The target is a DUF4031 domain-containing protein from Cupriavidus sp. USMAA2-4.

Target sequence: MAIYVDDECIPWRGKQWCHLVADSLTELHEFARRLGLRRTWFQERSVYPHYDVTVSVRDKALTLGASMGDRSTIITCAKQLKAELYAERIAVPQS

Starting nanobody, numbered sequentially along the chain like the target: QVQLVESGGGLVQPGRSLRLSCAASGYTISDDAVAWYRQAPGKQRELVASIDSLDSTYYADSVKGRFTISRDNGKNTVYLQMNSLKPEDTAVYYCNVWVYDYWGQGTQVTVSS

The predicted pose of the binder on its target:
């Protein structure tokens, strides 16, 4: 069970943005709530599902127990999240 | 306009208690992570405690067991109960909403004999 943030620090609208991912959707959404992120900010449709966080929020995530993840770790988590999203979609009754 | 207003600071003797309030206006804080920070002269601002929308809390080791953060969504207010105060707790205390980076103006706490 792990929560990861990266140090990509992408500039956008006057702030620097990083990615927040986790080993599972449940862990990710619970941790995001602790940071005050809205569930609707989750990038569910991304090739690599994640939350976007500012550097300020990343520092708070690290304080709450997240770890720095390298690129391969972030991609591995995002692929697991994507697989989980697909499994949830096909488990929903259609009738 | 969003405002966060801290109150309840003051001068107290070591071992006494204070209760700080952070009242929000122009903004409803019930869905947010809200935190107390403190800054002593010549030092960097440090996280003291935080509380999320489900009342899950975090405390810095230096205050754990002595300070309690809480929220009252009916009053749109977050509190910091500070017990067993020490001279090392002397600082300006600020409240902050994490994801929007809203800050109050701060309230001075001075613990001195």
């Amino acid at each position: 069970m792990a929560i990861y943030v990266d140090d990509e620090c992408i500039p956008w609208r006057g702030k620097q943005w990083c990615h927040l991912v986790a080993d599972s959707l449940t862990e990710l959404h619970e941790f995001a709530r602790r940071l005050g992120l809205r569930r609707t900010w989750f990038q569910e449709r991304s090739v690599y599902p994640h939350y976007d966080v500012t550097v300020s929020v990343r520092d708070k995530a690290l304080t709450l127990g997240a770890s720095m993840g390298d690129r391969s770790t972030i991609i591995t988590c995002a692929k697991q999240l994507k697989a989980e999203l697909y499994a949830e979609r096909i488990a929903v009754p259609q009738s | 306009q969003v405002q966060l207003v801290e109150s309840g600071g003051g001068l107290v003797q070591p071992g006494r208690s204070l209760r700080l309030s952070c009242a929000a206006s122009g903004y409803t804080i019930s869905d947010d992570a809200v935190a107390w920070y403190r800054q002593a002269p010549g030092k960097q601002r440090e996280l003291v405690a935080s509380i999320d929308s489900l009342d899950s809390t975090y405390y810095a080791d230096s205050v754990k067991g002595r300070f309690t953060i809480s929220r009252d969504n009916g009053k749109n207010t977050v509190y910091l109960q500070m017990n067993s105060l020490k001279p090392e707790d002397t600082a300006v205390y600020y409240c902050n909403v994490w994801v929007y980076d809203y800050w109050g103006q701060g309230t001075q706490v001075t613990v001195s004999s």

All structures and outcomes here are computed predictions about the interface, and none has been measured.

What happens when the nanobody takes D31→Y in CDR1 and S53→R in CDR2?

Prediction: Computed binding goes down sharply. In the starting design, our first incumbent, the backbone of D31 hydrogen-bonds to target R38, while S53 only grazes target R33. The mutant finds no reliable placement. Removing an acid and adding a base near these arginines may be unfavorable, though the two effects cannot be separated.

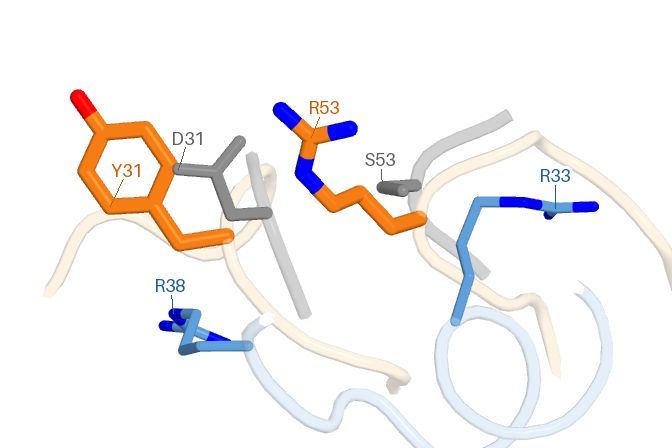
D31→Y and S53→R overlaid on the earlier pose near target R33 and R38, with old side chains gray, new ones orange and target residues blue. In every panel, a dashed line is a polar contact in that particular model; a bond that most other predictions lack is treated as absent in the text.

How does CDR2 respond to D52→E with L54→Q?

Prediction: The design suffers a large drop in computed binding. The incumbent's D52 forms a salt bridge with target R33 and rests against R34, and its L54 also lies against R33. Glutamate keeps the charge but reaches farther, while glutamine makes a nonpolar contact polar. Either could explain why the complex becomes uncertain.

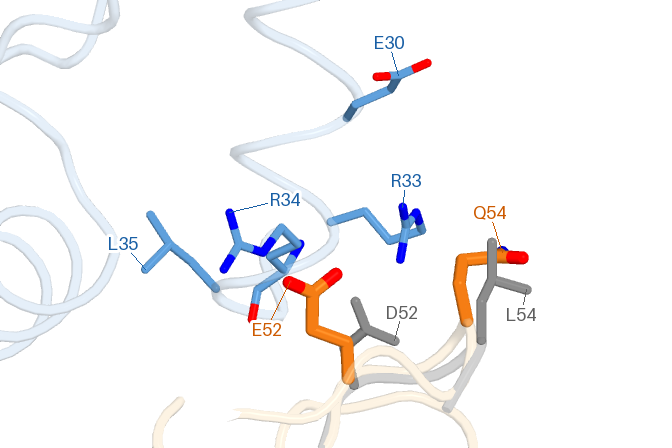
D52→E and L54→Q superimposed on the earlier pose, beside target R33 and R34.

What about D31→Y together with V99→M in CDR3?

Prediction: Computed binding falls a long way. The nanobody's V99 nestles against target G36, L37 and W41, and a longer, more flexible methionine may fit there less well. However, no dependable pose emerges, and D31→Y again removes an acid near target R38, so methionine cannot be judged alone.

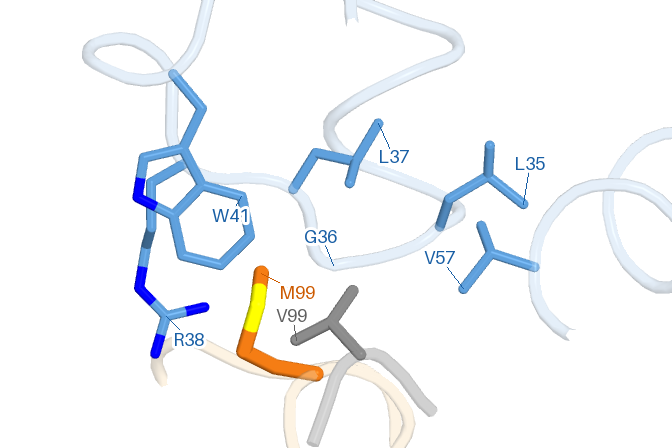
V99→M placed on the earlier pose among target G36, L37 and W41.

Where do D32→S in CDR1 and W98→L in CDR3 take the design?

Prediction: They take computed binding far down. In the incumbent, D32 pairs with the charge of target R38, and W98 covers target L35, K60 and L64. Serine cannot form a salt bridge, and leucine has no broad ring. With both features gone, the nanobody's position is unresolved.

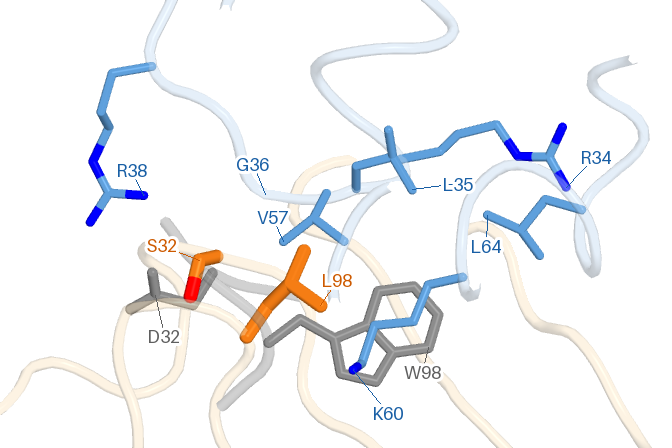
D32→S and W98→L on the earlier pose, with target L35, R38, K60 and L64.

What follows from combining D31→E and D52→T?

Prediction: A steep decline in computed binding follows, with no trustworthy pose. Binder position 31 stays acidic, but threonine at 52 cannot keep the salt bridge to target R33. That loss is a plausible cause, although the longer glutamate may also contribute.

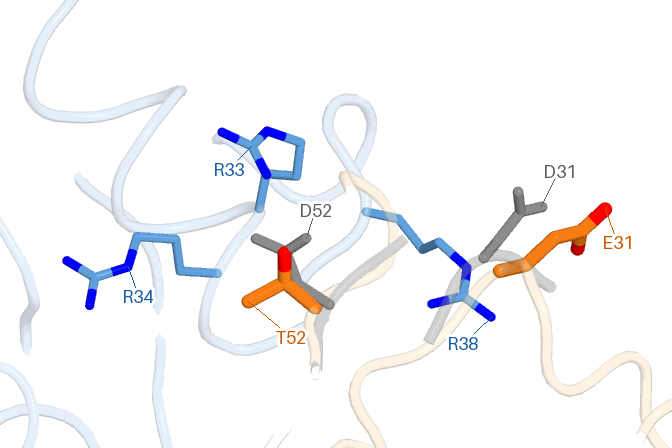
D31→E and D52→T mapped onto the earlier pose near target R33, R34 and R38.

How does the nanobody fare with D52→H in CDR2 and Y100→G in CDR3?

Prediction: Computed binding goes down heavily. Histidine lacks the negative charge that D52 offers target R33. Glycine removes the ring that Y100 lays against target W41 and may also loosen the loop. The mutant has no clear placement from which to tell these effects apart.

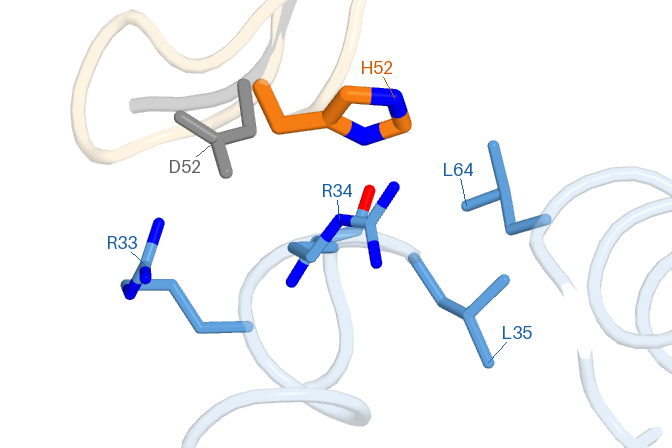
D52→H overlaid on the earlier pose beside target R33 and R34.

What does D31→L do alone?

Prediction: It sends computed binding far down. The incumbent's hydrogen bond to target R38 uses the backbone of D31, which leucine also has, so that contact does not explain why the pose becomes doubtful. Aspartate may help shape CDR1 or contribute a well-placed charge near the arginine.

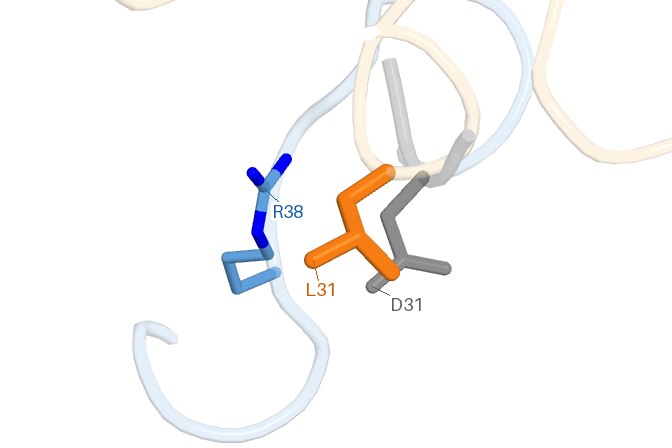
D31→L superimposed on the earlier pose next to target R38.

And W98→L by itself?

Prediction: Here computed binding drops greatly, and the complex cannot be modelled with confidence. This mutation is therefore damaging even with the nanobody's D32 intact. Leucine is hydrophobic, but the surface formed by target L35, L64 and the long side chain of K60 seems to prefer a flat aromatic ring.

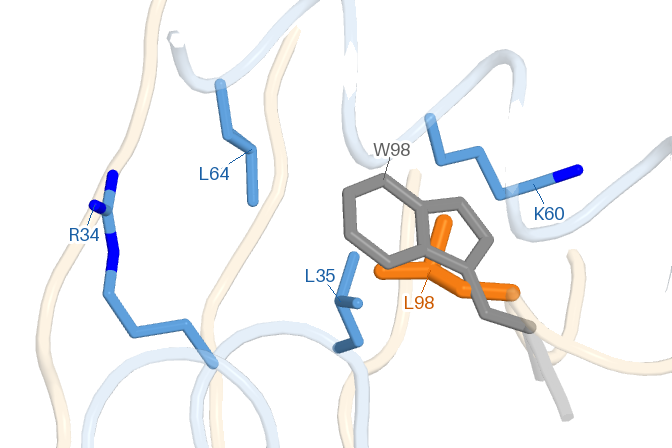
W98→L set on the earlier pose against target L35, K60 and L64.

What is the effect of D32→E paired with Y100→K?

Prediction: Computed binding goes down. E32 preserves the salt bridge to target R38, but K100 makes no lasting contact where tyrosine met target W41. Elsewhere, target K60 gains a backbone hydrogen bond with the nanobody's W98 and a salt bridge with its D101. These gains apparently do not make up for the lost ring, the longer acid, or both.

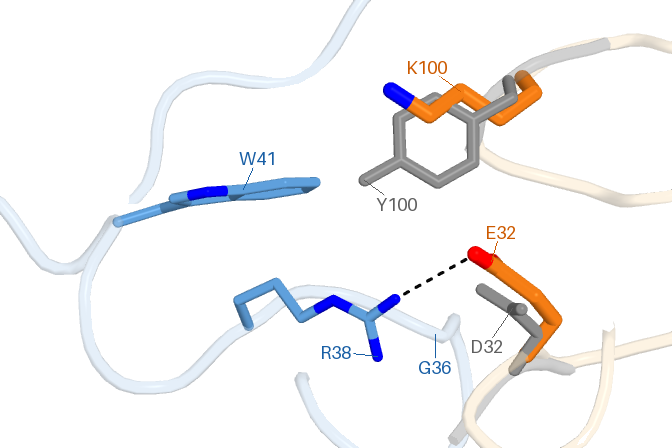
D32→E and Y100→K with target G36, R38 and W41.

How do the CDR1 mutations D31→N and A33→P play out?

Prediction: The loss of computed binding is large, and no convincing pose remains. Asparagine resembles aspartate but brings no charge to the vicinity of target R38. The incumbent's A33 sits against target L35, and proline there would constrain the backbone. Either change could disturb this stretch of the loop.

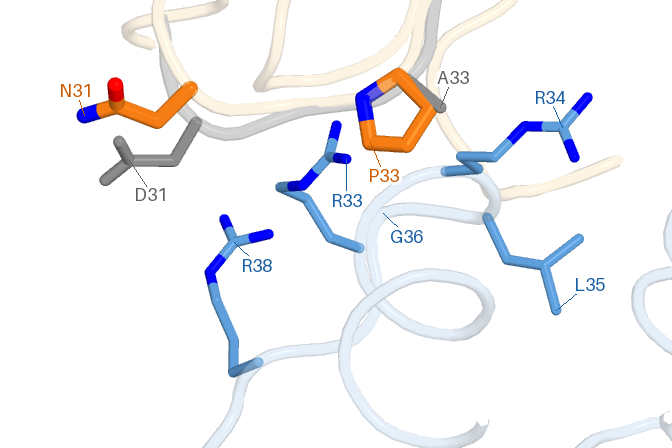
D31→N and A33→P on the earlier pose near target L35 and R38.

What comes of A33→M in CDR1 with Y58→G in CDR2?

Prediction: Computed binding ends up far lower. Methionine needs much more room than the alanine beside target L35, while glycine strips away the ring that Y58 rests on target T63 and L64. Crowding at one site and a gap at the other are both possible, but the pose is too uncertain to show either.

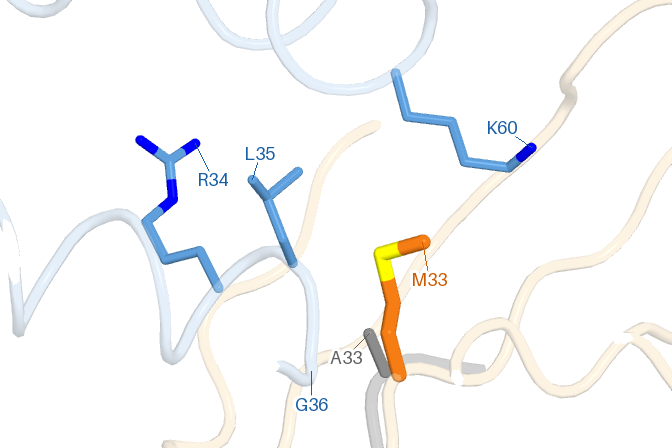
A33→M mapped onto the earlier pose beside target R34, L35 and G36.

Suppose the mutations are D32→I and Y58→F: what then?

Prediction: Computed binding goes down steeply, leaving the docking in doubt. Isoleucine cannot replace the salt bridge from the nanobody's D32 to target R38. Phenylalanine keeps a ring available for target T63 and L64 and sheds only a hydroxyl, so the lost acid is the likelier cause.

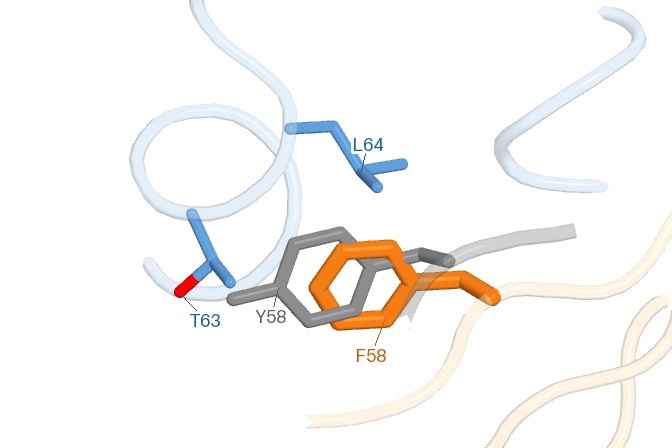
Y58→F with target T63 and L64.

How does the design respond to S53→W in CDR2?

Prediction: This mutation alone brings computed binding down severely. Serine hardly reaches target R33, yet with tryptophan the nanobody has no well-defined pose. As arginine also appeared here in a much poorer design, the position may have little room for a large side chain. A faint contact need not mean spare space.

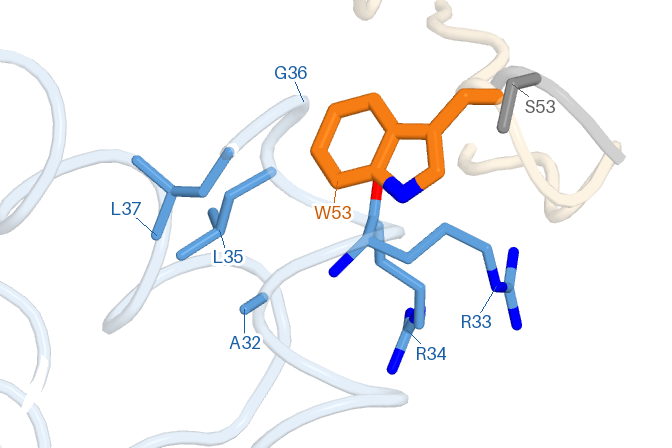
S53→W overlaid on the earlier pose near target A32, R33 and R34.

What do D52→L and L54→P do together?

Prediction: They cause a major fall in computed binding, with no credible placement. Leucine at binder position 52 is close to aspartate in size but cannot pair with the charge of target R33. Proline at 54 replaces the leucine lying along that same arginine and may distort the CDR2 turn.

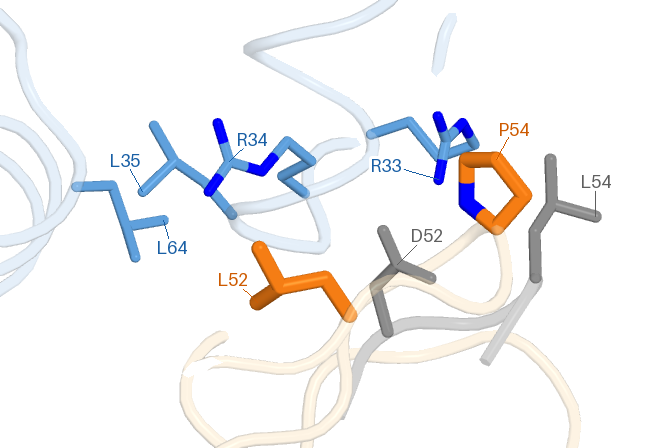
D52→L and L54→P superimposed on the earlier pose by target R33 and R34.

What happens when Y58→F is combined with W98→F?

Prediction: Computed binding goes up, and this design becomes the incumbent. F58 still lies on target T63 and L64. F98 keeps tryptophan's contacts with target L35 and K60, gives up L64, and adds a backbone hydrogen bond to K60.

The nanobody's N96 now also hydrogen-bonds to target K60, while its D101 forms a salt bridge with K60 and a hydrogen bond with target S56. A smaller ring that is still aromatic may let CDR3 settle closer to this helix. Neither mutation is tested alone, so the credit belongs to the pair.

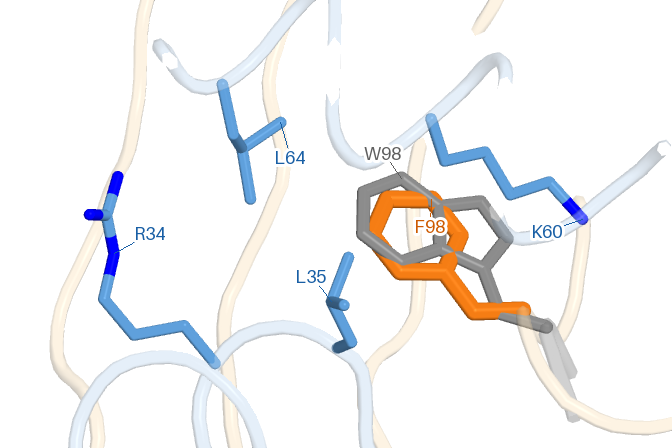
W98→F with target R34, L35, K60 and L64.

With F58 and F98 in place, what does Y27→H in CDR1 do?

Prediction: Computed binding rises, so H27 joins the two phenylalanines in a new incumbent. Tyrosine only brushes target R38, and histidine has no persistent contact with the target. Elsewhere, the nanobody's framework residue Y37 comes to rest on target K60 and its D52 packs against target R33, while N96 and F98 lose their hydrogen bonds to K60. The benefit seems indirect, perhaps a shift in how the nanobody sits, and the contacts do not fully explain it.

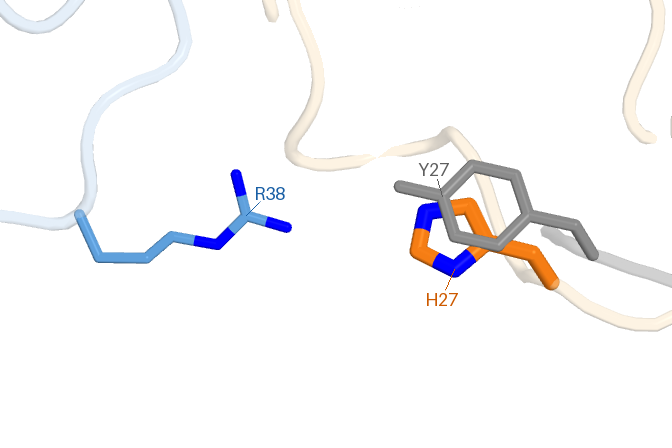
Y27→H beside target R38.

How does this incumbent take D32→E in CDR1 with N96→Q at the base of CDR3?

Prediction: Computed binding goes down by a wide margin. E32 still forms the salt bridge to target R38, and Q96, like asparagine, only skims target K60. The nanobody's F98 regains its backbone hydrogen bond to K60, but its Y37 loses contact with that lysine. These modest changes hardly account for the size of the drop. Both designs carrying E32 decline, which hints that the acid's length matters, although each includes another mutation.

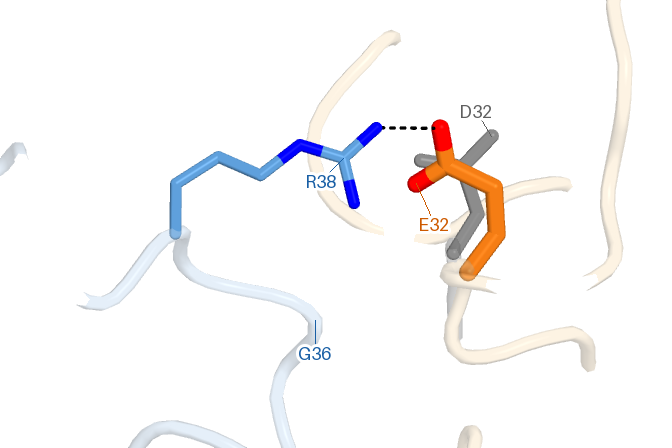
D32→E with target G36 and R38.

What difference does S56→Y make in the nanobody's CDR2?

Prediction: Computed binding stays about level, and the incumbent is kept. Serine lightly touches target R33 and R34, and tyrosine lightly touches only R33. The position probably lies at the rim of the interface, where a ring fits but adds little.

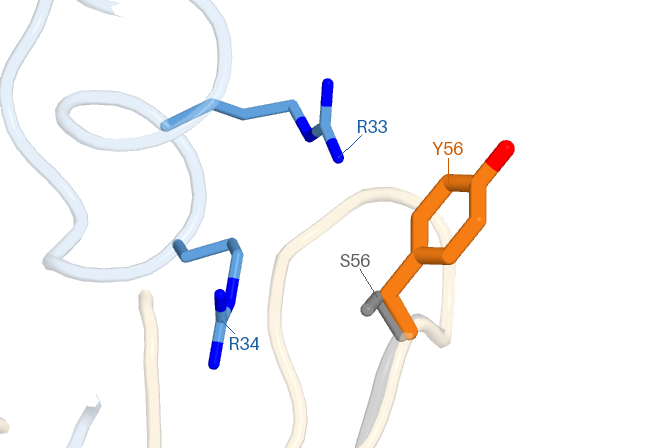
The nanobody's S56→Y near target R33 and R34.

What results from D32→G and A33→D in CDR1?

Prediction: Computed binding plunges, and the pose is no longer reliable. Glycine removes the nanobody's salt bridge to target R38, while aspartate puts a charge where alanine met the nonpolar target L35. Moving the acid one position along apparently does not substitute for D32.

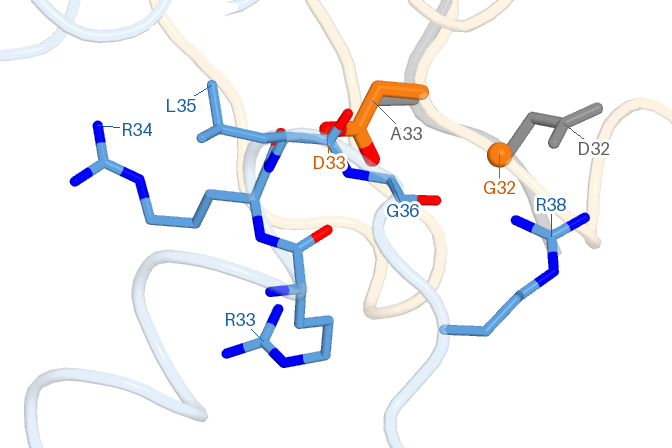
D32→G and A33→D placed on the earlier pose near target L35, G36 and R38.

The best design overall carries Y27→H, Y58→F and W98→F. Its computed binding is far above that of the starting nanobody, and its predicted interface is moderately confident.

Final sequence: QVQLVESGGGLVQPGRSLRLSCAASGHTISDDAVAWYRQAPGKQRELVASIDSLDSTFYADSVKGRFTISRDNGKNTVYLQMNSLKPEDTAVYYCNVFVYDYWGQGTQVTVSS

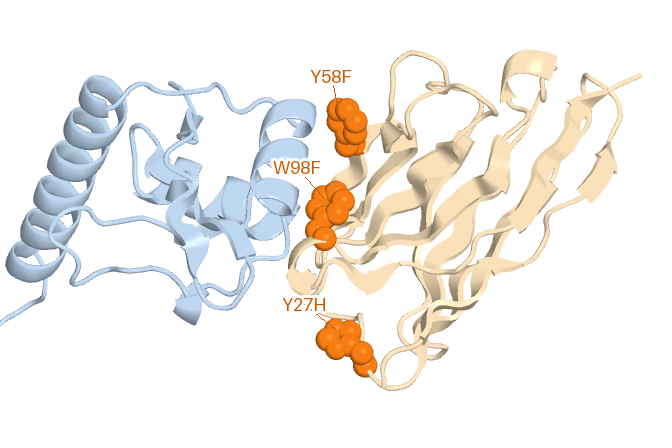
The whole final complex, with the target pale blue, the nanobody pale orange and the side chains that differ from the start shown as orange spheres.

For this target, the predictions favor short acids facing its exposed arginines. The nanobody's D32 pairs with target R38, beside the backbone hydrogen bond from D31. Its D52 pairs with target R33 and touches R34, with L54 alongside R33. Every design that replaces one of these three aspartates loses computed binding, although only position 31 is tested alone. A further acid, the nanobody's D101, engages target K60 and S56.

The predictions also favor moderately sized nonpolar groups over the neighboring surface. The nanobody places F98 on target L35 and K60, F58 on T63 and L64, A33 on L35, and V99 on G36, L37 and W41. Its framework adds Y37 against target K60 and L47 against T63. At the edge, binder position 27 does better with histidine than tyrosine, and position 56 accepts serine or tyrosine.

The clearest things to avoid in the binder are leucine at 31, tryptophan at 53 and leucine in place of the ring at 98. Paired mutations also argue, less directly, against lengthening or neutralizing the interface aspartates, putting bulk, charge or proline at 33, and removing the rings at 58 or 100.